Designing a minibinder against a Lon N-terminal domain

The binder covers a largely hydrophobic surface that spans strands and helices of its target, a Lon N-terminal domain-containing protein from Myxococcota. Charged residues lie around the edges.

Target sequence: MRGPMRELGLDNPAALTSLPIFPLPNCVLLPGGLLPLHVFEKRYREMTRDCLAGHQLMGVARLRPGFESSYYGRPPVYEKCGVGRILCSEELPDGRFALLLRGVARAEIARELPSEHNYRLVEARALDDASYDPIDAHDTHRRLISLCDRLAEVIDQGGAQLRDLVRSFDSPGACADAVAAALVMDADARQELLEARDPMVRLQRTLGHVSHLLCELAPCQGAVN

Starting binder, 91 residues: MGDFSRSFSFFNDDDDDDDDDDLDEILNELAKDKFIFEAIIEPLEEKVLKLLEEDDDEEAEEILDEIEYYKEILDNFQEVIEMFERRRRER

Co-folded model of the target and the binder:
């Protein structure tokens, strides 16, 4: 097992009892993923300062379609969000922030709390992985690794990084999350993966997304089927 | 074990070698993700050119939307990398 950086899970579950959320369009933070952000709105700069002084966690909550009319108020968000930990930050001379978040958990927003701030606070609950049959997971996990190896041959540059990424996890669910974070760009697909507690569902869907990407990058391969 | 999850802004006045190691690790992880994203964009752009030559404009437009998403993420990666590289040089 590698060192503490790879084990940055939700080490402060009490933070979920009063979690600030960052509503963002078409943005889904999967566990294990990295999310670079530029924070320019006053309310979210305030939130960032408060997080940095406190528990350093925020919910990345995807905005629902139709949010534009209420964006500066309280736009509707998906109830399942990624929990991100601030790995590093820099306040720029003009007051904006550059942030890097690491996805550390899945959460469900249980209710919105009263807030004295212009940013929203929620009570959330962690969504833990469902039980799965390790024998079934092993086969699908190996298939994902094999498919990523084939993709790595097609993408030439970056292939070594992809091969390393897919081999960095003993957990099938964590592997699926990391691969999806790097390779699944459709926000709806990422949201469905975020909401799936069953690691087998995540593995199978991620496998399908990687297969589709491989087909887009090359003539369709019969071996993929 | 380590303080990898803490913001660098909290340590600047009294920071030591541990902050340098954390920043290096973070930059290395950012670079890995950036390389993967870059590697996906190029062959997708080649696919778009072929689809346009074959008059398959609808599929080309779908892939162009995917490419735009990746490029937006890459711009954010590059800017954040540059900010932290500048911060590192100023020590």
């Amino acid at each position: 097992m590698r060192g503490p950086m790879r084990e940055l899970g939700l080490d402060n579950p009490a933070a979920l009892t009063s979690l600030p959320i960052f509503p963002l369009p078409n943005c889904v933070l999967l566990p294990g993923g990295l999310l670079p952000l530029h924070v320019f709105e006053k309310r979210y700069r305030e939130m960032t300062r408060d997080c940095l002084a406190g528990h350093q966690l925020m919910g990345v909550a995807r905005l629902r379609p139709g949010f534009e009319s209420s964006y500066y108020g309280r736009p509707p968000v998906y109830e399942k969000c990624g929990v991100g930990r601030i790995l590093c930050s820099e306040e720029l001379p003009d007051g904006r922030f550059a942030l890097l978040l690491r996805g550390v958990a899945r959460a469900e927003i249980a209710r919105e709390l009263p807030s004295e701030h212009n940013y929203r606070l929620v009570e959330a609950r962690a969504l833990d992985d469902a039980s799965y049959d390790p024998i079934d997971a092993h086969d699908t996990h190996r298939r994902l690794i094999s498919l990523c190896d084939r993709l790595a041959e097609v993408i030439d540059q970056g292939g070594a990084q992809l091969r390393d990424l897919v081999r960095s996890f003993d957990s099938p669910g964590a592997c699926a999350d990391a691969v999806a974070a790097a390779l699944v760009m459709d926000a709806d697909a990422r949201q469905e993966l975020l909401e799936a507690r069953d690691p087998m569902v995540r593995l199978q869907r991620t496998l399908g997304h990687v297969s589709h990407l491989l087909c887009e990058l090359a003539p369709c391969q019969g071996a993929v089927n | 074990m380590g303080d990898f999850s803490r913001s660098f802004s909290f340590f600047n006045d009294d920071d030591d070698d541990d902050d340098d190691d954390d920043l290096d690790e973070i930059l290395n992880e950012l670079a890995k993700d950036k390389f993967i994203f870059e590697a996906i964009i190029e062959p997708l752009e080649e696919k778009v050119l072929k689809l346009l030559e074959e008059d398959d404009d609808e599929e080309a437009e779908e892939i162009l939307d995917e490419i735009e998403y990746y490029k937006e993420i890459l711009d954010n990666f590059q800017e954040v990398i540059e900010m932290f590289e500048r911060r590192r040089r100023e020590r």

The binder has an N-terminal loop and two helices. Each trial mutates the incumbent, the best design so far, and is compared with it. All structures and binding outcomes are computational estimates, and none has been measured.

Q: In trial 1, what does I36Y+E66M+E79N do?

A: The modelled interaction gets much weaker, and the mutations are dropped. In the incumbent, binder I36 rests against target Q161 and L162, binder E66 sits near the like-charged target E216, and binder E79 hydrogen-bonds to target H38. The mutant has no reliable placement on the target. Tyrosine may be too bulky at 36, but any of the three could be responsible.

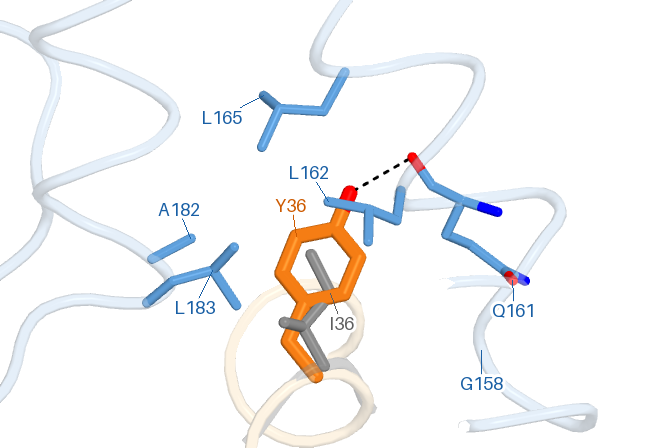
I36Y near target Q161, L162 and L165, with the old side chain gray, the new one orange and target residues blue. Throughout, dashed lines are the polar contacts of just the one model drawn; the text goes by what most predictions agree on, which may be fewer bonds.

Q: What comes of S5D+F10V in trial 2?

A: The modelled interaction barely changes, so the incumbent stays. Neither loop position holds a steady target contact before or after, which probably explains the tolerance. The binder shifts, its E25 reaching target P4 while its F8 leaves target C88.

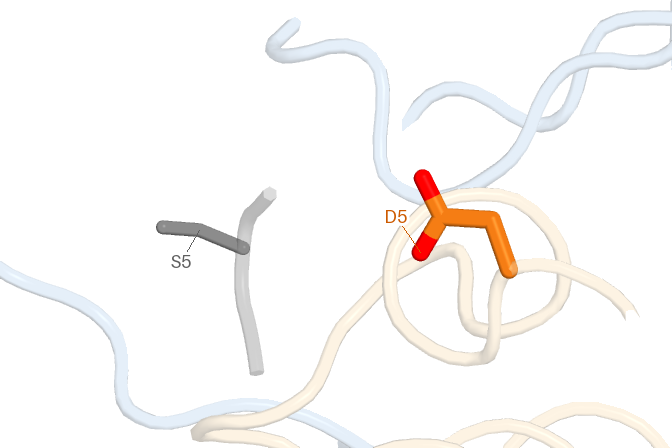
S5D, with the old binder overlaid on the new pose and no target residue close enough to draw.

Q: How does L30Y+Y70F fare in trial 3?

A: The modelled interaction gets stronger, and both mutations enter the incumbent. In the binder's first helix, L30 lies against target L100, whereas the larger Y30 meets target L34 and P36. In the second helix, F70 keeps tyrosine's contact with target M185, and shedding the hydroxyl may suit that nonpolar partner. The pose also moves, bringing binder I36 onto target L165 and breaking the bond from binder E79 to target H38. Neither mutation can be credited alone.

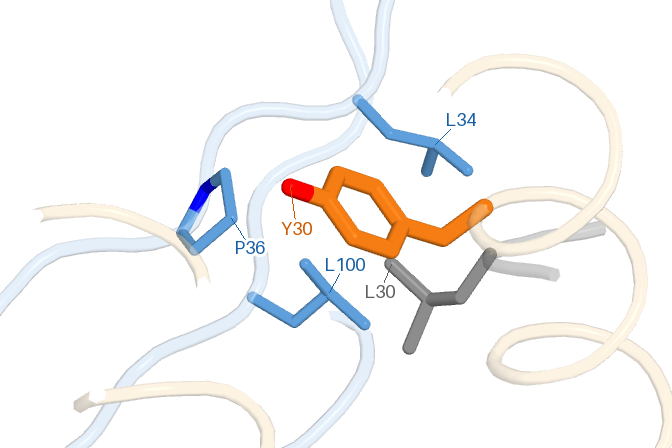
L30Y beside target L34, P36 and L100.

Q: Trial 4 makes E29D. What follows?

A: A much weaker modelled interaction follows, and E29 stays. This first-helix glutamate touches target L34 and forms a salt bridge with target R102. Aspartate keeps the charge on a shorter side chain, yet the binder no longer docks convincingly. The contacts do not explain so large an effect.

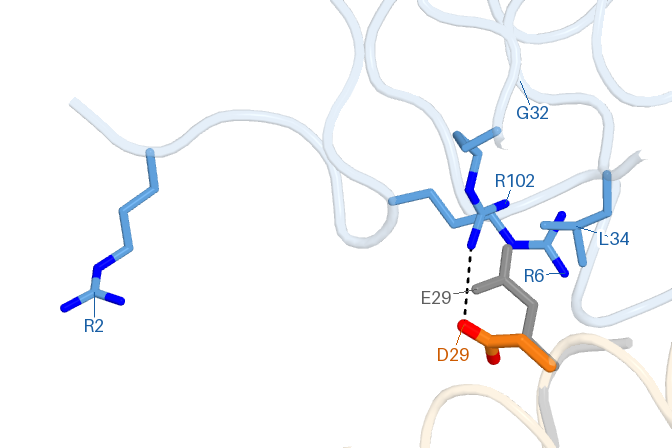
E29D near target R2, R6, L34 and R102.

Q: What about E29Y+E59F+R87K in trial 5?

A: The modelled interaction weakens sharply, so none is kept. Tyrosine removes the charge that pairs binder E29 with target R102, and lysine alters the salt bridge from binder R87 to target E90. Binder E59 has no steady contact to lose. Disturbing these charge pairs may matter, but no dependable pose emerges and the effects cannot be separated.

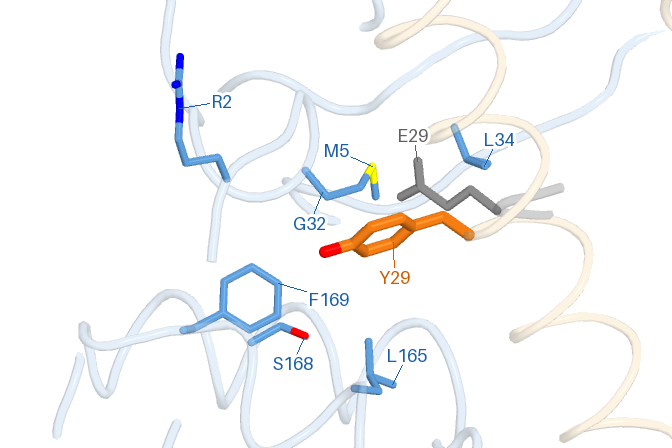
E29Y near target R2, M5, L34 and L165.

Q: What does trial 6 find for E25Y+V80I?

A: This pair makes the modelled interaction far weaker and is discarded. Binder E25 only grazes target R2, while binder V80, in the second helix, nestles among target P36, L37, H38 and A98. A larger branched side chain might crowd that spot, but the mutant's placement is too uncertain to tell, and the tyrosine could also be at fault.

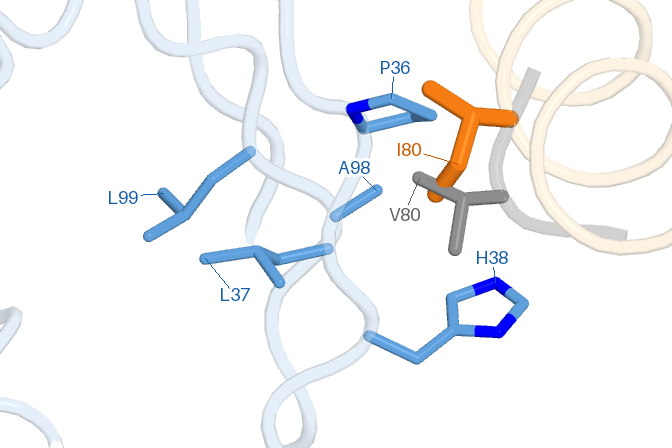
V80I among target P36, L37, H38, A98 and L99.

Q: How does the design respond to F35W+E66I in trial 7?

A: Its modelled interaction becomes much weaker, and the incumbent stands. Binder F35 lies along target Q157, G158 and Q161, and binder E66 has no steady partner at this stage. No trustworthy pose remains. Tryptophan may fit poorly against the target helix, or a nonpolar residue at 66 may be unfavorable, as trial 1 also allows.

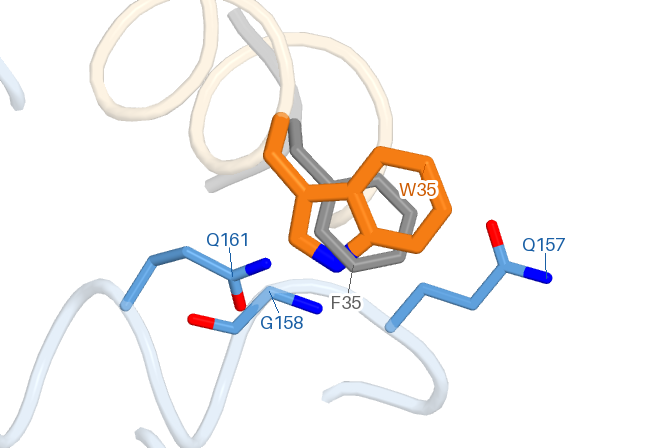
F35W beside target Q157, G158 and Q161.

Q: What is the effect of I73H in trial 8?

A: It strengthens the modelled interaction and joins the incumbent. Binder I73 has no steady contact, but H73 reaches target M185, plausibly because a flat ring sits well against methionine. The pose adjusts too: binder F37 meets target A182, binder Y69 meets target D186, and binder E79 regains its bond to target H38. Binder Y30 leaves target L34 and P36, so the benefit may reflect the overall reseating.

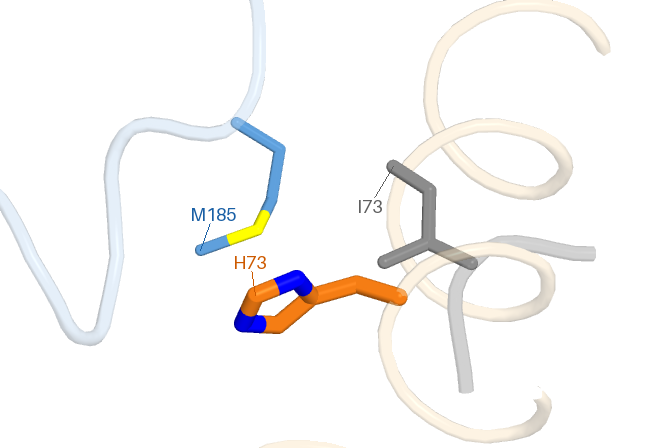
I73H next to target M185.

Q: What happens with Y69K in trial 9?

A: The modelled interaction gets stronger, and K69 is carried forward. Binder Y69 lies against target M185 and D186, in a loop. Lysine keeps the M185 contact and forms a salt bridge with D186 as the pose shifts. A slimmer, more flexible side chain may fit better here, and this trial cannot separate shape from charge.

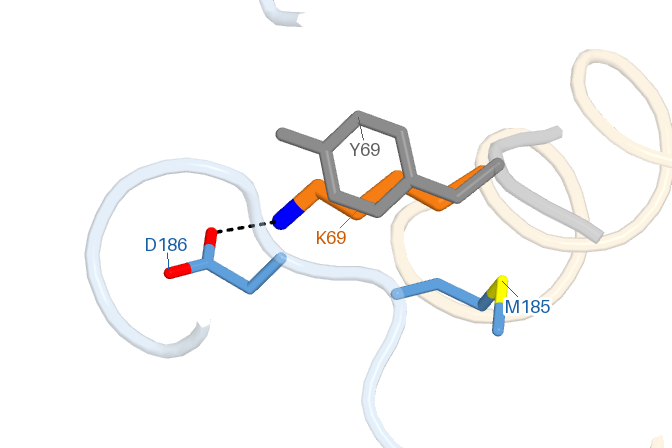
Y69K beside target M185 and D186.

Q: Where does L44F lead in trial 10?

A: It leads to a far weaker modelled interaction, so leucine stays. Binder L44, in the first helix, fits against target L213 and L217. With phenylalanine, the binder finds no credible pose. Both side chains are hydrophobic, so the likely problem is the ring's size and shape.

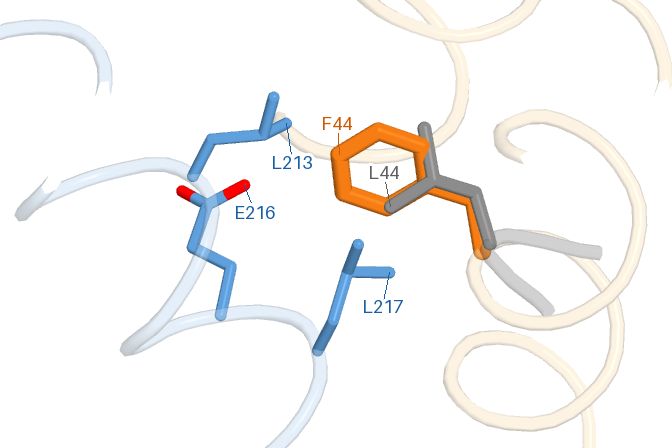
L44F near target L213, E216 and L217.

Q: What does F35L+K69R+M83R bring in trial 11?

A: The modelled interaction stays about level, and the set is not adopted. Binder L35 still touches target Q161. Binder R69 lies against target M185 and D186 without lysine's salt bridge. Binder M83 contacts target H38, L92 and A98, whereas R83 keeps L92 and pairs with target E90. Gains and losses may cancel.

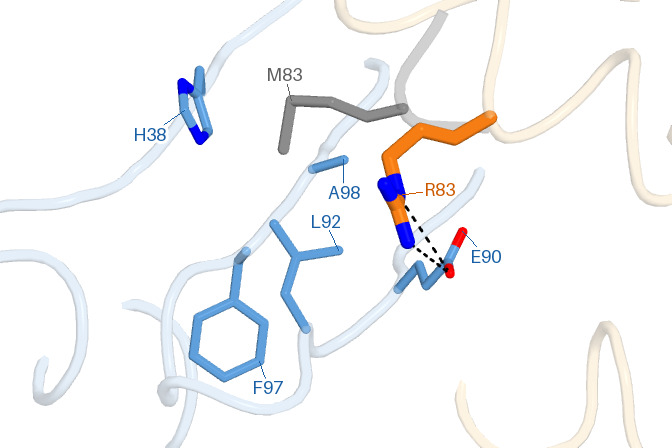
M83R near target H38, E90, L92 and A98.

Q: In trial 12, what results from F11N+Y30L+V80M?

A: A stronger modelled interaction results, and all three pass into the incumbent. Binder Y30 only brushes target L34, while the restored leucine sits against both L34 and L100. Binder V80 contacts target P36, L37 and H38, whereas M80 keeps P36 and reaches A98 and L99. Long, flexible methionine may suit these strands. Binder position 11 has no steady contact either way. Better hydrophobic packing is a reasonable inference, though no mutation is isolated.

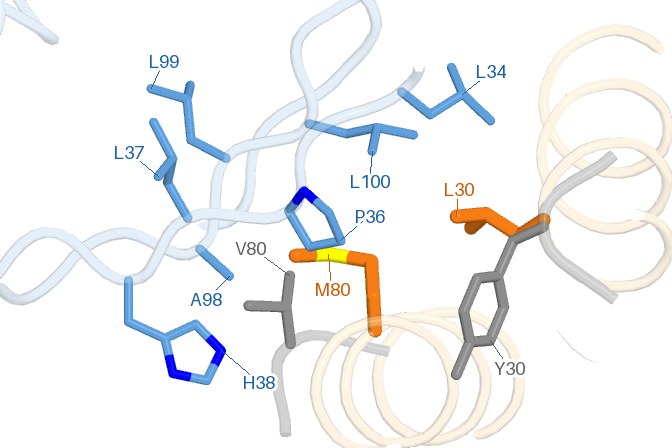
V80M and Y30L by target L34, P36, A98, L99 and L100.

Q: How does D13E+E29D do in trial 13?

A: The modelled interaction is essentially unchanged, and neither is retained. Binder position 13, in the loop, remains without a steady partner. Binder E29 now pairs with target R2 and touches M5, while D29, in a shifted pose, pairs with target R6 and R102. The nearby arginines seem to offer alternative partners, although D29 fares very differently in trial 4.

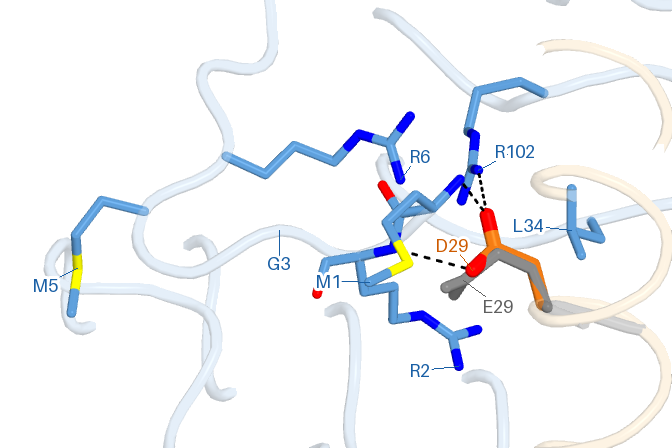
E29D among target R2, M5, R6 and R102.

Q: What does E79V do in trial 14?

A: It leaves the modelled interaction much as it is, and E79 remains. By now this binder glutamate only skims target H38, and valine makes no steady contact. The hydrogen bond seen in earlier poses appears dispensable.

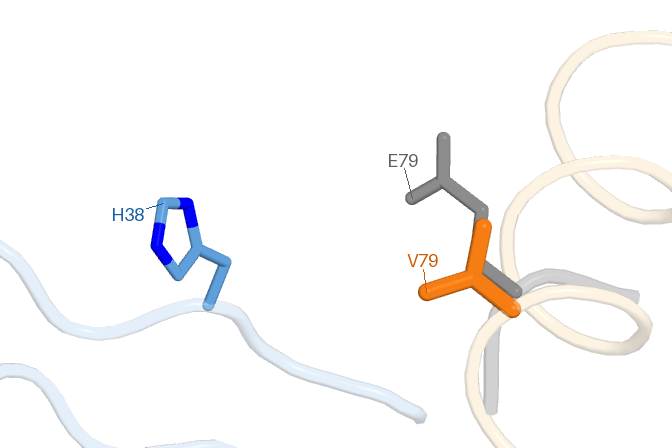
E79V near target H38.

Q: What comes of S7K in trial 15?

A: There is no real change in the modelled interaction, so the incumbent holds. Binder S7 has no steady contact in this design, and lysine just brushes target S89 and E90. The pose shifts and binder R87 loses its salt bridge to E90, so the added charge brings no evident benefit.

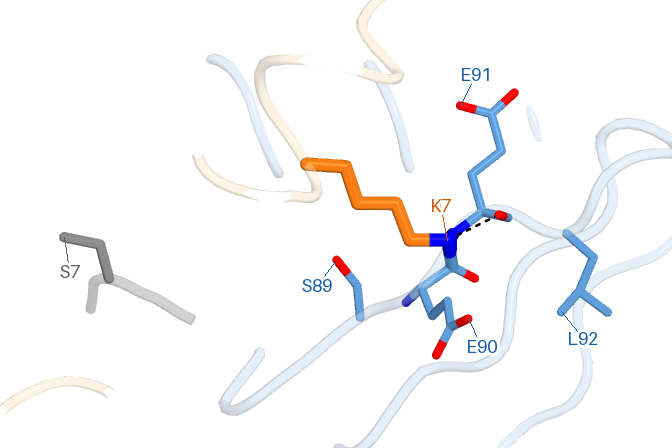
S7K near target S89 and E90, with the old binder overlaid on the new pose.

Q: Trial 16 makes E29D alone. What happens?

A: The modelled interaction holds steady, and glutamate is kept. Binder position 29 trades target R2 and M5 for a salt bridge with R102, while binder I40 gains contact with target L151 and L183. The same mutation is very costly in trial 4, so its effect seems to depend on the surrounding design. That earlier incumbent has Y30 next door, among other differences, but the cause is unresolved.

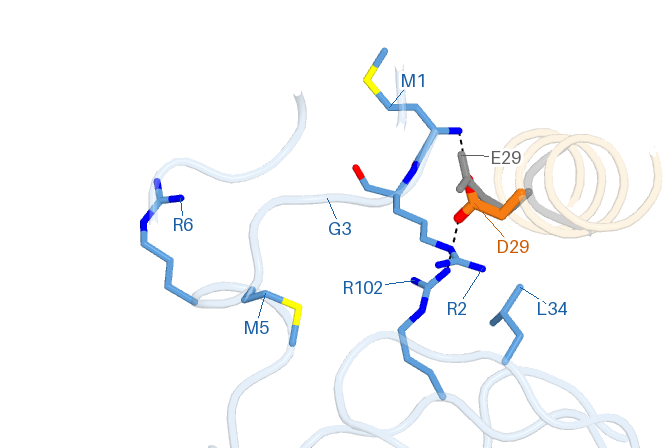
E29D with target R2, M5, R6 and R102.

Q: How does K69L fare in trial 17?

A: The modelled interaction is about equal, and K69 stays. Leucine at this binder position still lies against target M185 and D186 but cannot form a salt bridge. With the arginine in trial 11, this suggests that the gain over tyrosine owes more to fit than to charge.

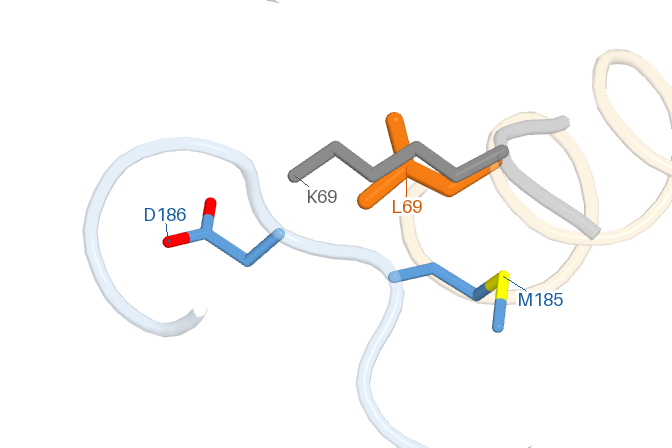
K69L beside target M185 and D186.

Q: What follows from E25M in trial 18?

A: Little changes in the modelled interaction, and the mutation is left out. Binder E25 touches target M5, whereas methionine finds no steady partner, and binder L30 slips off target L34. Position 25 appears peripheral.

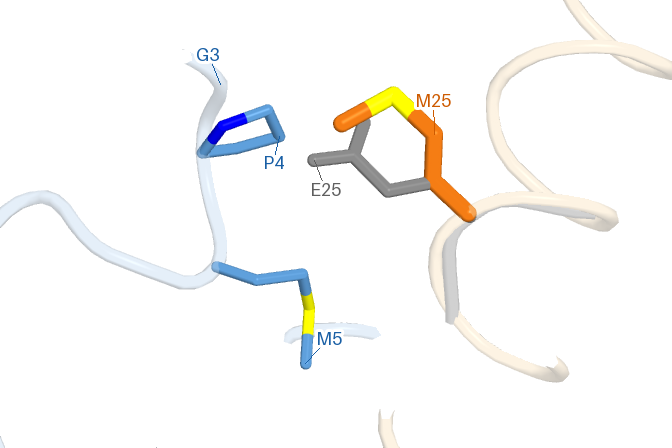
E25M near target G3, P4 and M5.

The best design overall comes from trial 12. It differs from the start by F11N+Y69K+Y70F+I73H+V80M, with position 30 back at leucine. Its modelled interaction is much stronger than the starting design's, and its interface is predicted with confidence.

Final binder: MGDFSRSFSFNNDDDDDDDDDDLDEILNELAKDKFIFEAIIEPLEEKVLKLLEEDDDEEAEEILDEIEKFKEHLDNFQEMIEMFERRRRER

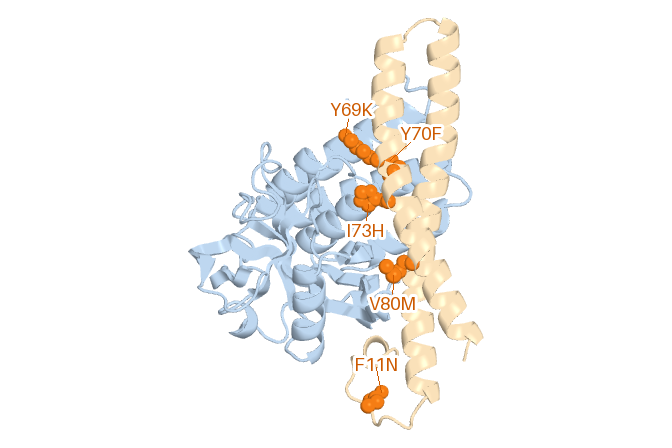
The final complex, with the target pale blue, the binder pale orange and side chains that differ from the start as orange spheres.

For this target, the predictions favor well-fitted hydrophobic side chains on both binder helices. The first helix places L30 on target L34 and L100, I36 on target Q161 and L162, and I40 and L44 on the target helix bearing L213 and L217. The second places F77, M80 and F84 on the target strands around P36, A98 and C88, although 77 and 84, like 40, are never varied.

Around target M185, the predictions favor histidine at binder 73 and a nonaromatic side chain such as lysine or leucine at 69, alongside F70. At the edges, the best design keeps an acid at binder 29 near the target's arginines and R87 opposite target E90. The changes tried in the binder's loop, along with E25M and E79V, show no clear benefit of their own.

The clearest thing to avoid is phenylalanine at binder 44. Aspartate at 29 is risky because its effect depends on context. Larger aromatics at 25, 29, 35 and 36, isoleucine at 80 and nonpolar residues at 66 also deserve caution, though each appears only in combinations predicted to bind much more weakly.